# Varying a minibinder against a DUF4261 protein

The target was a DUF4261 domain-containing protein from Bacillales.

Target sequence: MSLPKIILGIPGYWETRDEFIEAMARKGNGFIYAGSHIGNLNKPKDFFDVEMSEYNPYVAEAFEVAGNGSFKREHIDQLNEHKSIVYLLGEGGSIEKVLDIMEVASAVLHAGGMAVNVESSGRASTKEEWLGLTSSRDIAQVFTAFIQMSREENTFYTTGMHSFGYPDVQTTSEDITGSEVSTLFRIFCLYNLVEAPKITNGETFSTDPSSPIYLLKHKECTMFEEEDPFYNPFGVWNLIRNHRPIN

Starting minibinder, 66 residues: MTKEDIRILVVLESDDEDTDAILEKGKDFINNVTGNDPNITITGSKEVYDKDGLKFLEMTITVLER

The predicted pose of the binder on its target:
Amino acid sequence: MSLPKIILGIPGYWETRDEFIEAMARKGNGFIYAGSHIGNLNKPKDFFDVEMSEYNPYVAEAFEVAGNGSFKREHIDQLNEHKSIVYLLGEGGSIEKVLDIMEVASAVLHAGGMAVNVESSGRASTKEEWLGLTSSRDIAQVFTAFIQMSREENTFYTTGMHSFGYPDVQTTSEDITGSEVSTLFRIFCLYNLVEAPKITNGETFSTDPSSPIYLLKHKECTMFEEEDPFYNPFGVWNLIRNHRPIN
Amino acid sequence: MTKEDIRILVVLESDDEDTDAILEKGKDFINNVTGNDPNITITGSKEVYDKDGLKFLEMTITVLER
């Protein structure tokens, strides 16, 4: 079973590694960059692998696609001026681990980063949006920053729940709207994160007494290969409308 | 091996900062990230200023080739 991974991509103005070292020292809120790692000298066991890459002309488009409408003209113009990309790499698998790397990403933003893409889910946030979503450490806002919802044909699904140590969720339906799915998935995922329930395969779920009832079937993650950042080693909850077939 | 590519730079927020304690924390950090590799060590430190007058402790990391 693969270990869950969190990968955060942060474009910025740093032309050289040495500029990033200095920027972190000045503005990284106690975090430093050295030896291809970021850490805090007062938290000696908390360090994260870092990779820096050069300018990539596709960054602005990638962030716009992953940004759910948050990236406006001024954000796109800024992203087109990036000089390098810092990638933070860490182990996921718990809320605590998400909060830890999230704090590092915020420090990198203060040190000259422009935006954050959660590469392990495909969810991008502007600098202002990331800082707004993460400053309170509220799990519902952190969920918004780390989790993407997508559609392939009639299958709607989340990516990135492995960051928190949970399965992702999917449902296949011809009759459900994107708005209804977004509400369903948000409520279900936050129920997992907040209540930490012991869900048994075959239980039912609904968002409220007047909403459709879904059968919960746990499955291995087959939509993504193990090498894919979206791969979820905890599997996927398949939410099935509770309809009885006519046999 | 080249040490000029690697350093730890820490802002000194007051004149009373205990730079020996910071150096020890820097050594601990390097040992943690390298798994106590004896060929990677801090070989020097000095106080430096940037052009705006901000003060730092600069610790030099050296990778030994043997």
């Amino acid at each position: 079973m693969s270990l869950p991974k969190i990968i955060l991509g942060i474009p910025g103005y740093w032309e050289t590694r040495d500029e990033f070292i200095e920027a972190m020292a000045r503005k990284g809120n106690g975090f430093i960059y050295a030896g291809s790692h970021i850490g805090n000298l007062n938290k000696p066991k908390d360090f994260f692998d870092v990779e820096m890459s050069e300018y990539n002309p596709y960054v602005a488009e990638a962030f716009e696609v992953a940004g759910n409408g948050s990236f406006k003209r001024e954000h796109i113009d800024q992203l087109n001026e990036h000089k390098s990309i810092v990638y933070l790499l860490g182990e996921g698998g718990s809320i605590e681990k998400v909060l830890d790397i999230m704090e590092v990403a915020s420090a990198v933003l203060h040190a000259g980063g422009m935006a954050v893409n959660v590469e392990s889910s495909g969810r991008a946030s502007t600098k202002e949006e990331w800082l707004g979503l993460t400053s309170s450490r509220d799990i519902a806002q952190v969920f918004t920053a780390f989790i993407q919802m997508s559609r392939e044909e009639n299958t709607f699904y989340t990516t990135g729940m492995h960051s928190f140590g949970y399965p992702d969720v999917q449902t296949t339906s011809e009759d459900i709207t994107g708005s209804e799915v977004s509400t369903l998935f948000r409520i279900f995922c936050l129920y997992n994160l907040v209540e930490a329930p012991k869900i048994t395969n075959g239980e039912t779920f609904s968002t409220d007494p007047s909403s459709p009832i879904y059968l919960l079937k746990h499955k291995e993650c087959t939509m993504f290969e193990e090498e894919d950042p979206f791969y979820n080693p905890f599997g996927v909850w398949n939410l099935i409308r509770n309809h009885r077939p006519i046999n | 091996m080249t040490k000029e590519d690697i350093r730890i730079l820490v802002v000194l927020e007051s004149d009373d900062e205990d730079t020996d304690a910071i150096l020890e924390k820097g050594k601990d950090f390097i040992n943690n990230v390298t798994g106590n590799d004896p060929n990677i060590t801090i070989t020097g430190s000095k106080e430096v200023y940037d052009k705006d007058g901000l003060k730092f402790l600069e610790m030099t990391i050296t990778v030994l080739e043997r």

Every structure and binding outcome here was computed rather than measured.

## R7K, L9R and V11L

With R7K, L9R and V11L in the binder's first strand, predicted affinity decreased. R7 had formed salt bridges with target D18 and E22, and the shorter lysine kept neither. L9 had rested against target I21, E22 and A25, while arginine retained only I21. Position 11 stayed marginal. Either loss could have mattered, and the starting design remained the current lead.

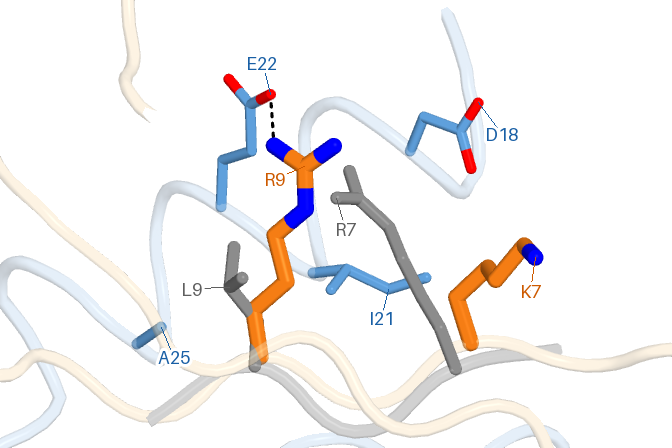
L9R and R7K, with old side chains in gray, new ones in orange, and target D18, I21, E22 and A25 in blue. The close-ups each come from a single predicted structure, whose polar contacts are dashed; the text goes by what most predictions agree on, which may be fewer bonds.

## E65K

The third-strand replacement E65K matched the current lead in predicted binding. Neither side chain made lasting contact with the target, which probably explains why reversing the charge mattered so little. It was not kept.

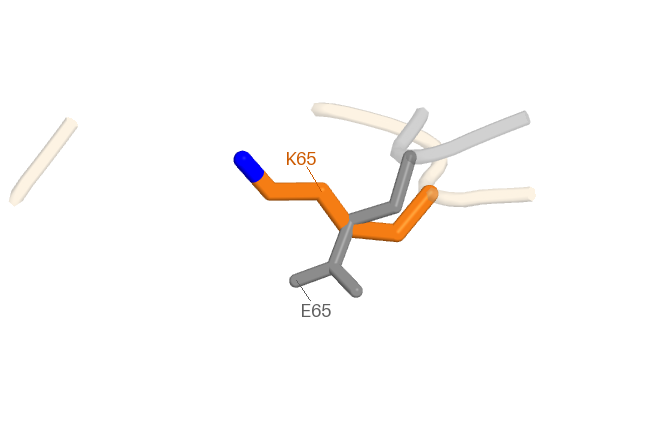
E65K, with no target residue near enough to draw.

## R7N, I8W and N32W

Computed affinity for R7N, I8W and N32W showed a steep decline from the current lead. In the first strand, R7 had paired with target D18 and E22, and I8 had touched target A34. In the first helix, N32 had hydrogen-bonded to the backbone of target P44 and leaned on F47. The variant could not be placed reliably, so lost charge pairing and crowding by two tryptophans are only possible causes.

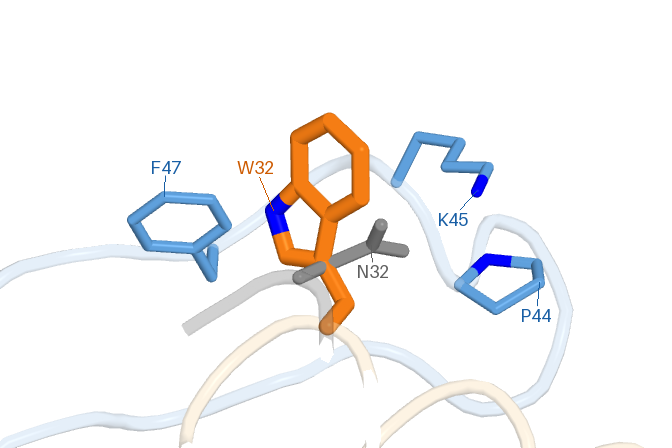
N32W beside target P44, K45 and F47.

## V10E and F56Y

The modelled grip of the V10E, F56Y variant loosened greatly. First-strand V10 had grazed target I32 and L41, while third-strand F56 had lain against target A25 and R26. No dependable binding geometry emerged. A charge in greasy surroundings seems more disruptive than an extra hydroxyl, but the replacements were not tested separately.

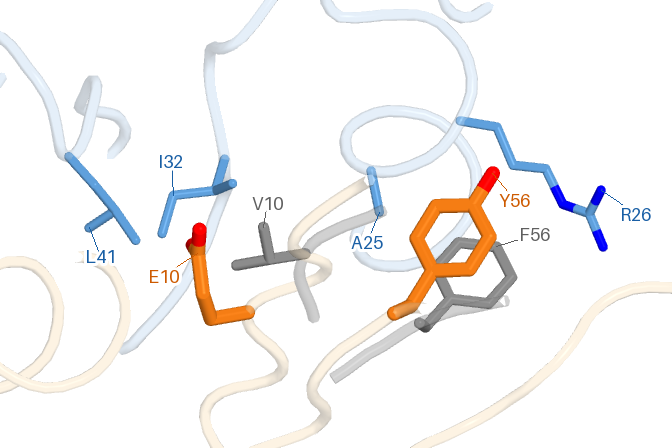
F56Y and V10E, overlaid on the earlier design's pose, with target A25, R26, I32 and L41.

## R7K, L9F and K25Y

The R7K, L9F, K25Y variant performed far worse than the current lead in the predictions. It altered the first strand's salt-bridging arginine, the leucine facing target I21, E22 and A25, and the helix lysine that hydrogen-bonded to target N42. The aromatic rings may have fitted poorly, though the complex was too uncertain to show new contacts.

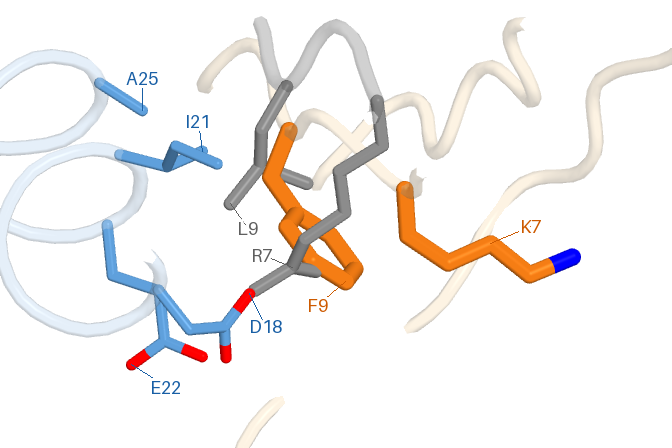
L9F and R7K, superimposed on the earlier pose, with target D18, I21, E22 and A25.

## F29L and L54R

Next to the current lead, the F29L, L54R variant was predicted to bind worse. Helix residue F29 had nestled against target I32, I38, G39 and L41, and leucine traded I38 for P44. Third-strand position 54 only skimmed target R26 before and after. The smaller side chain may have filled the hydrophobic patch less well, or the two arginines may have repelled each other. A new salt bridge from binder D5 to target R17 did not rescue the variant.

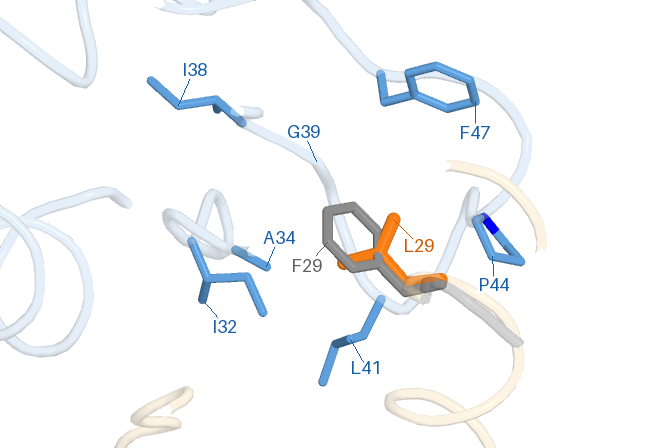
F29L among target I32, A34, I38, G39, L41, P44 and F47.

## N31R, D50A and L54K

As a result of N31R, D50A and L54K, predicted affinity increased, and this variant became the current lead. Helix position 31 had no stable target contact in either form. Second-strand D50 gave up its salt bridge to target R26, while K54 settled against that arginine.

Elsewhere, binder F29 gained target P44 and F47, and binder I6 reached target G35, although R7 lost its hold on target I21 and E22. Broader packing may have outweighed the losses, but no single replacement can take the credit.

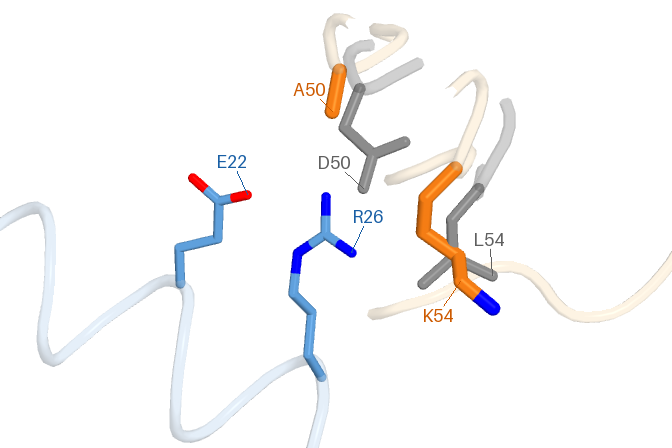
D50A and L54K near target E22 and R26.

## I42V and A50D

The second-strand pair I42V and A50D outperformed the current lead in computed binding, and both were carried forward. The returning aspartate restored the salt bridge to target R26, and binder R7 regained target I21 and E22. Position 42 made no persistent target contact. Recovered charge pairing is a plausible explanation, though an indirect contribution from V42 cannot be excluded.

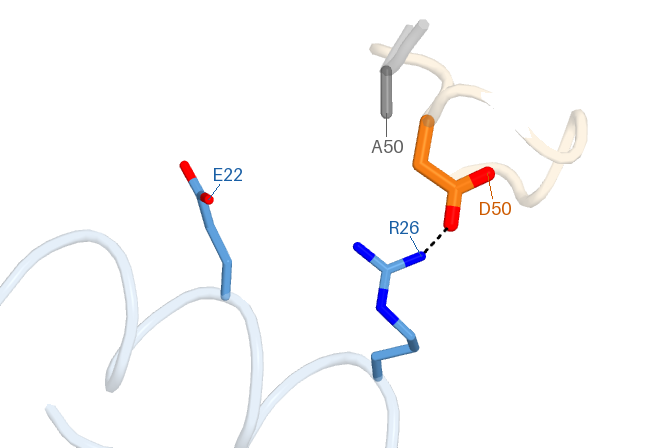
A50D alongside target E22 and R26.

## K54L

Predicted affinity with K54L improved on the current lead, so the leucine was kept. The lysine had by now lost steady contact with the target, whereas leucine packed against target R26. It probably suited the hydrocarbon stretch of that arginine without bringing a second positive charge close. Binder L9, V11 and F29 also gained contacts with target I21, A25 and I32, respectively, while R7 let go of target E22.

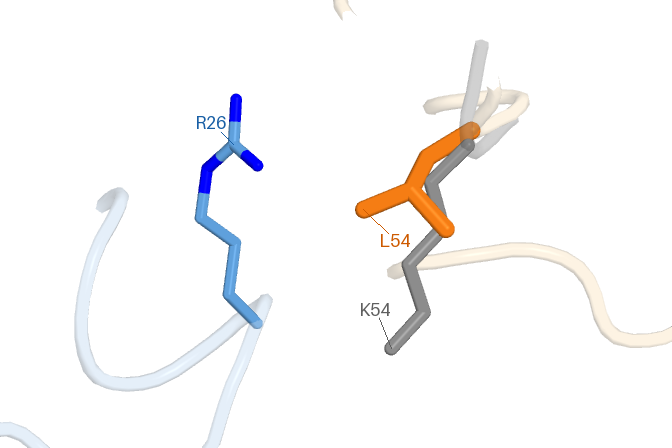
K54L next to target R26.

## L9V and V33W

The predicted grip of the L9V, V33W variant loosened. The shorter valine at position 9 still met target I21 and A25 but no longer reached E22. On the helix, W33 touched target H37 and F47 just as valine had. The variant thus appeared to lose reach in one place while adding bulk that found no new partner in another.

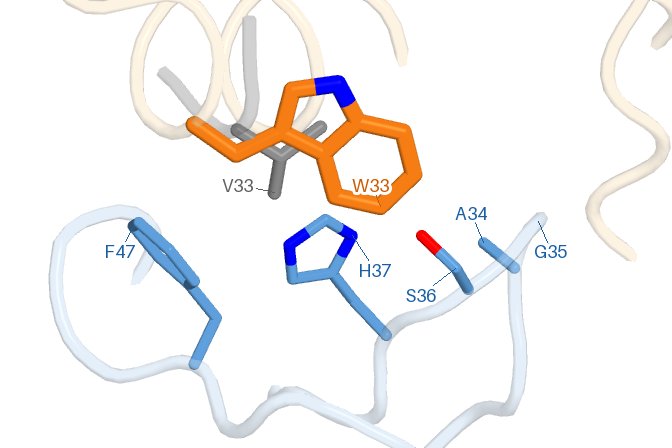
V33W with target A34, G35, S36, H37 and F47.

## I6R and L54K

In the models, the I6R, L54K variant performed much worse than the current lead. First-strand I6 had rested on target A34, and L54 on target R26. Both hydrophobic side chains became positive ones, and no trustworthy pose resulted. Lysine at 54 had already proved less favorable than leucine in this background, so the share due to I6R is unclear.

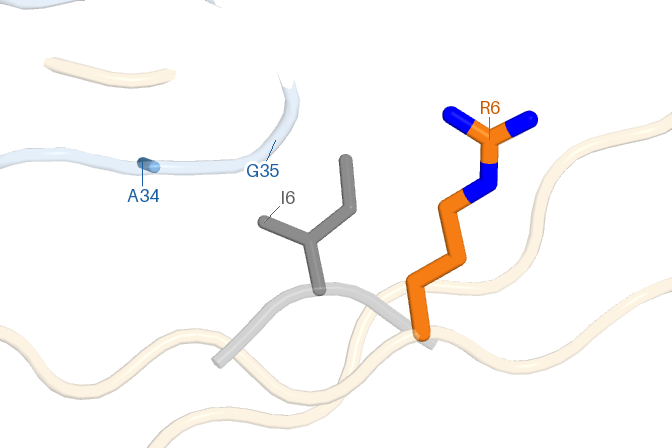
I6R, laid onto the earlier pose, near target A34 and G35.

## K25E

Compared with the current lead, the K25E variant was expected to bind far worse. The helix lysine had hydrogen-bonded to target N42, while glutamate lay against target L41 instead. Binder L9, V11 and F29 also lost their respective contacts with target I21, A25 and I32. Because this replacement came alone, it suggests that the lysine's hydrogen bond or positive charge helped seat the wider interface.

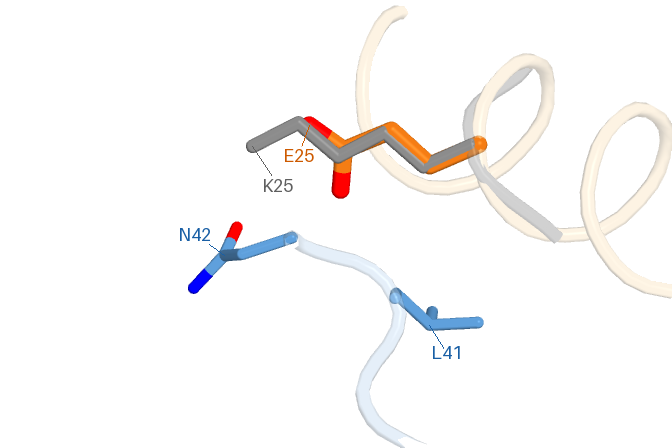
K25E beside target L41 and N42.

## F29T and D52M

With F29T and D52M, computed affinity fell sharply. F29 had spanned target I32, H37, G39, L41, P44 and F47, a surface that a small, polar threonine would struggle to cover. Loop residue D52, although near the like-charged target E22, had made a salt bridge to R26 that methionine cannot form. The variant's placement was unreliable, so both explanations remain inferences.

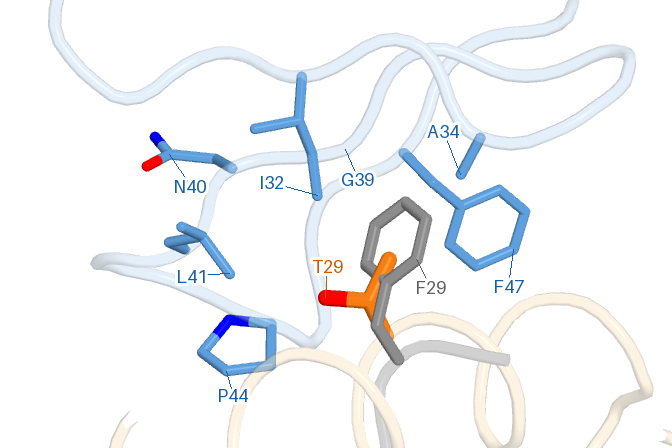
F29T amid target I32, A34, G39, N40, L41, P44 and F47.

## I6P, I30A and F56S

The set I6P, I30A and F56S underperformed the current lead by a wide predicted margin. I6 had contacted target A34, helix residue I30 had brushed it, and F56 had covered target E22 and R26. No convincing complex was obtained. Removing this much hydrophobic bulk might have weakened both interface and fold, especially as proline lacks the backbone NH that strands use to pair.

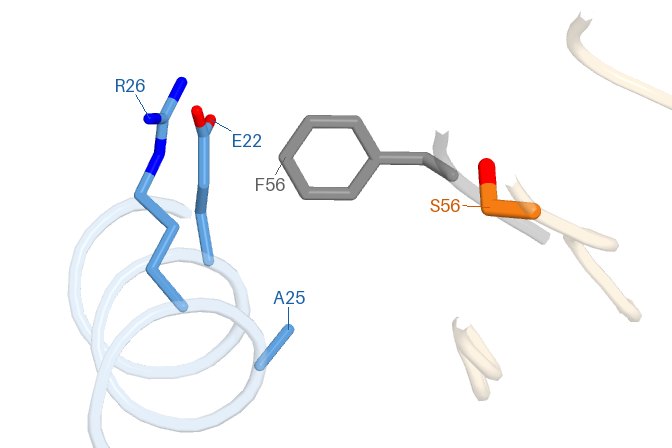
F56S, overlaid on the earlier pose, with target E22, A25 and R26.

## V33I and E58D

Modelled affinity for V33I and E58D showed no real departure from the current lead, and neither was retained. Isoleucine preserved valine's contacts with target H37 and F47, and third-strand position 58 stayed out of regular contact. Both conservative changes seemed tolerable, even though binder F56 slipped off target E22.

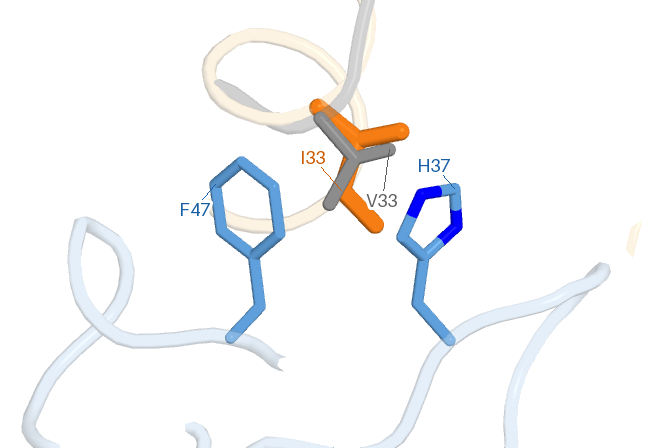
V33I near target H37 and F47.

## D28E, V33A and L64I

The computed grip of the D28E, V33A, L64I variant weakened. On the helix, the longer E28 reached target P44, and A33 still touched target H37 and F47. Third-strand position 64 stayed uninvolved. Binder R7 recovered target E22, but L9, V11 and F29 lost the same packing as with K25E. Alanine may have let the binder settle differently, although its effect was not isolated.

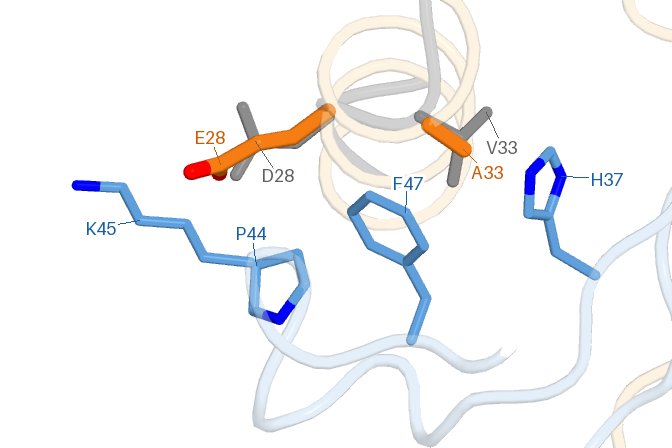
V33A and D28E with target H37, P44, K45 and F47.

## L9R and N32D

The L9R, N32D variant was predicted to perform far worse than the current lead. L9 had fitted against target I21, E22 and A25, and N32 against target P44 and K45. The new contacts could not be determined with confidence. Arginine at 9 had appeared in another weaker variant, consistent with a nonpolar preference there, but the added charge at 32 may also have hurt.

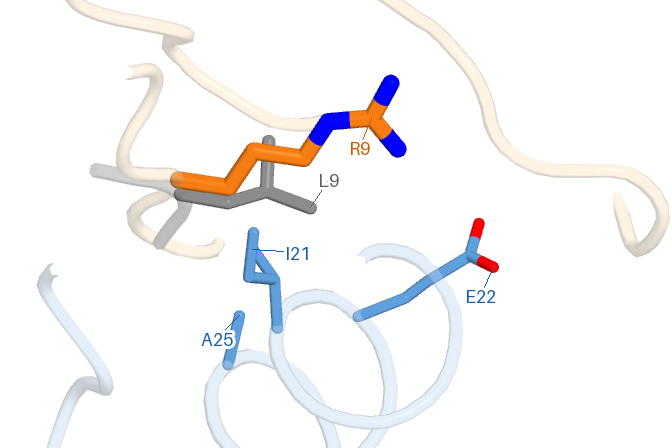
L9R facing target I21, E22 and A25.

## The best design

The lead established by K54L finished on top: MTKEDIRILVVLESDDEDTDAILEKGKDFIRNVTGNDPNITVTGSKEVYDKDGLKFLEMTITVLER

Its predicted binding was far better than the starting design's. Because D50 and L54 had both returned, it differed only by N31R and I42V. Neither residue steadily touched the target, so direct contacts from these replacements do not explain the gain.

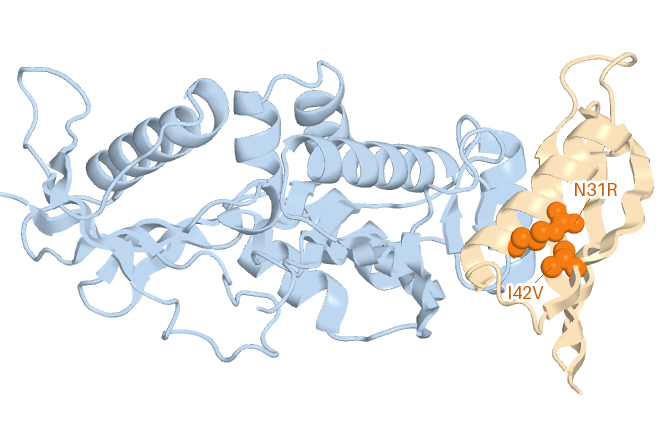
The final complex, with the target in pale blue, the binder in pale orange, and side chains differing from the start as orange spheres.

## What this target wants

On the binder's helix, the predictions favor a broad hydrophobic side chain, F29, over the target patch around I32, L41 and F47. Beside it they favor a modest branched residue, valine or isoleucine, at 33, a neutral N32 by target P44, and K25 donating a hydrogen bond to target N42.

Along the first strand, they favor aliphatic I6, I8, L9 and V11 against target A34, I32, I21 and A25, with R7 pairing with target D18. Target R26 appears best served by acidic partners, at binder position 50 or 52, together with nonpolar packing from L54 and F56.

The clearest things to avoid, each isolated by a single replacement, are glutamate at binder position 25 and lysine in place of leucine at 54. Combined replacements also argue, less directly, against shrinking F29 or F56, replacing R7 or L9, putting charge at 6 or 10, and making 33 very large or very small.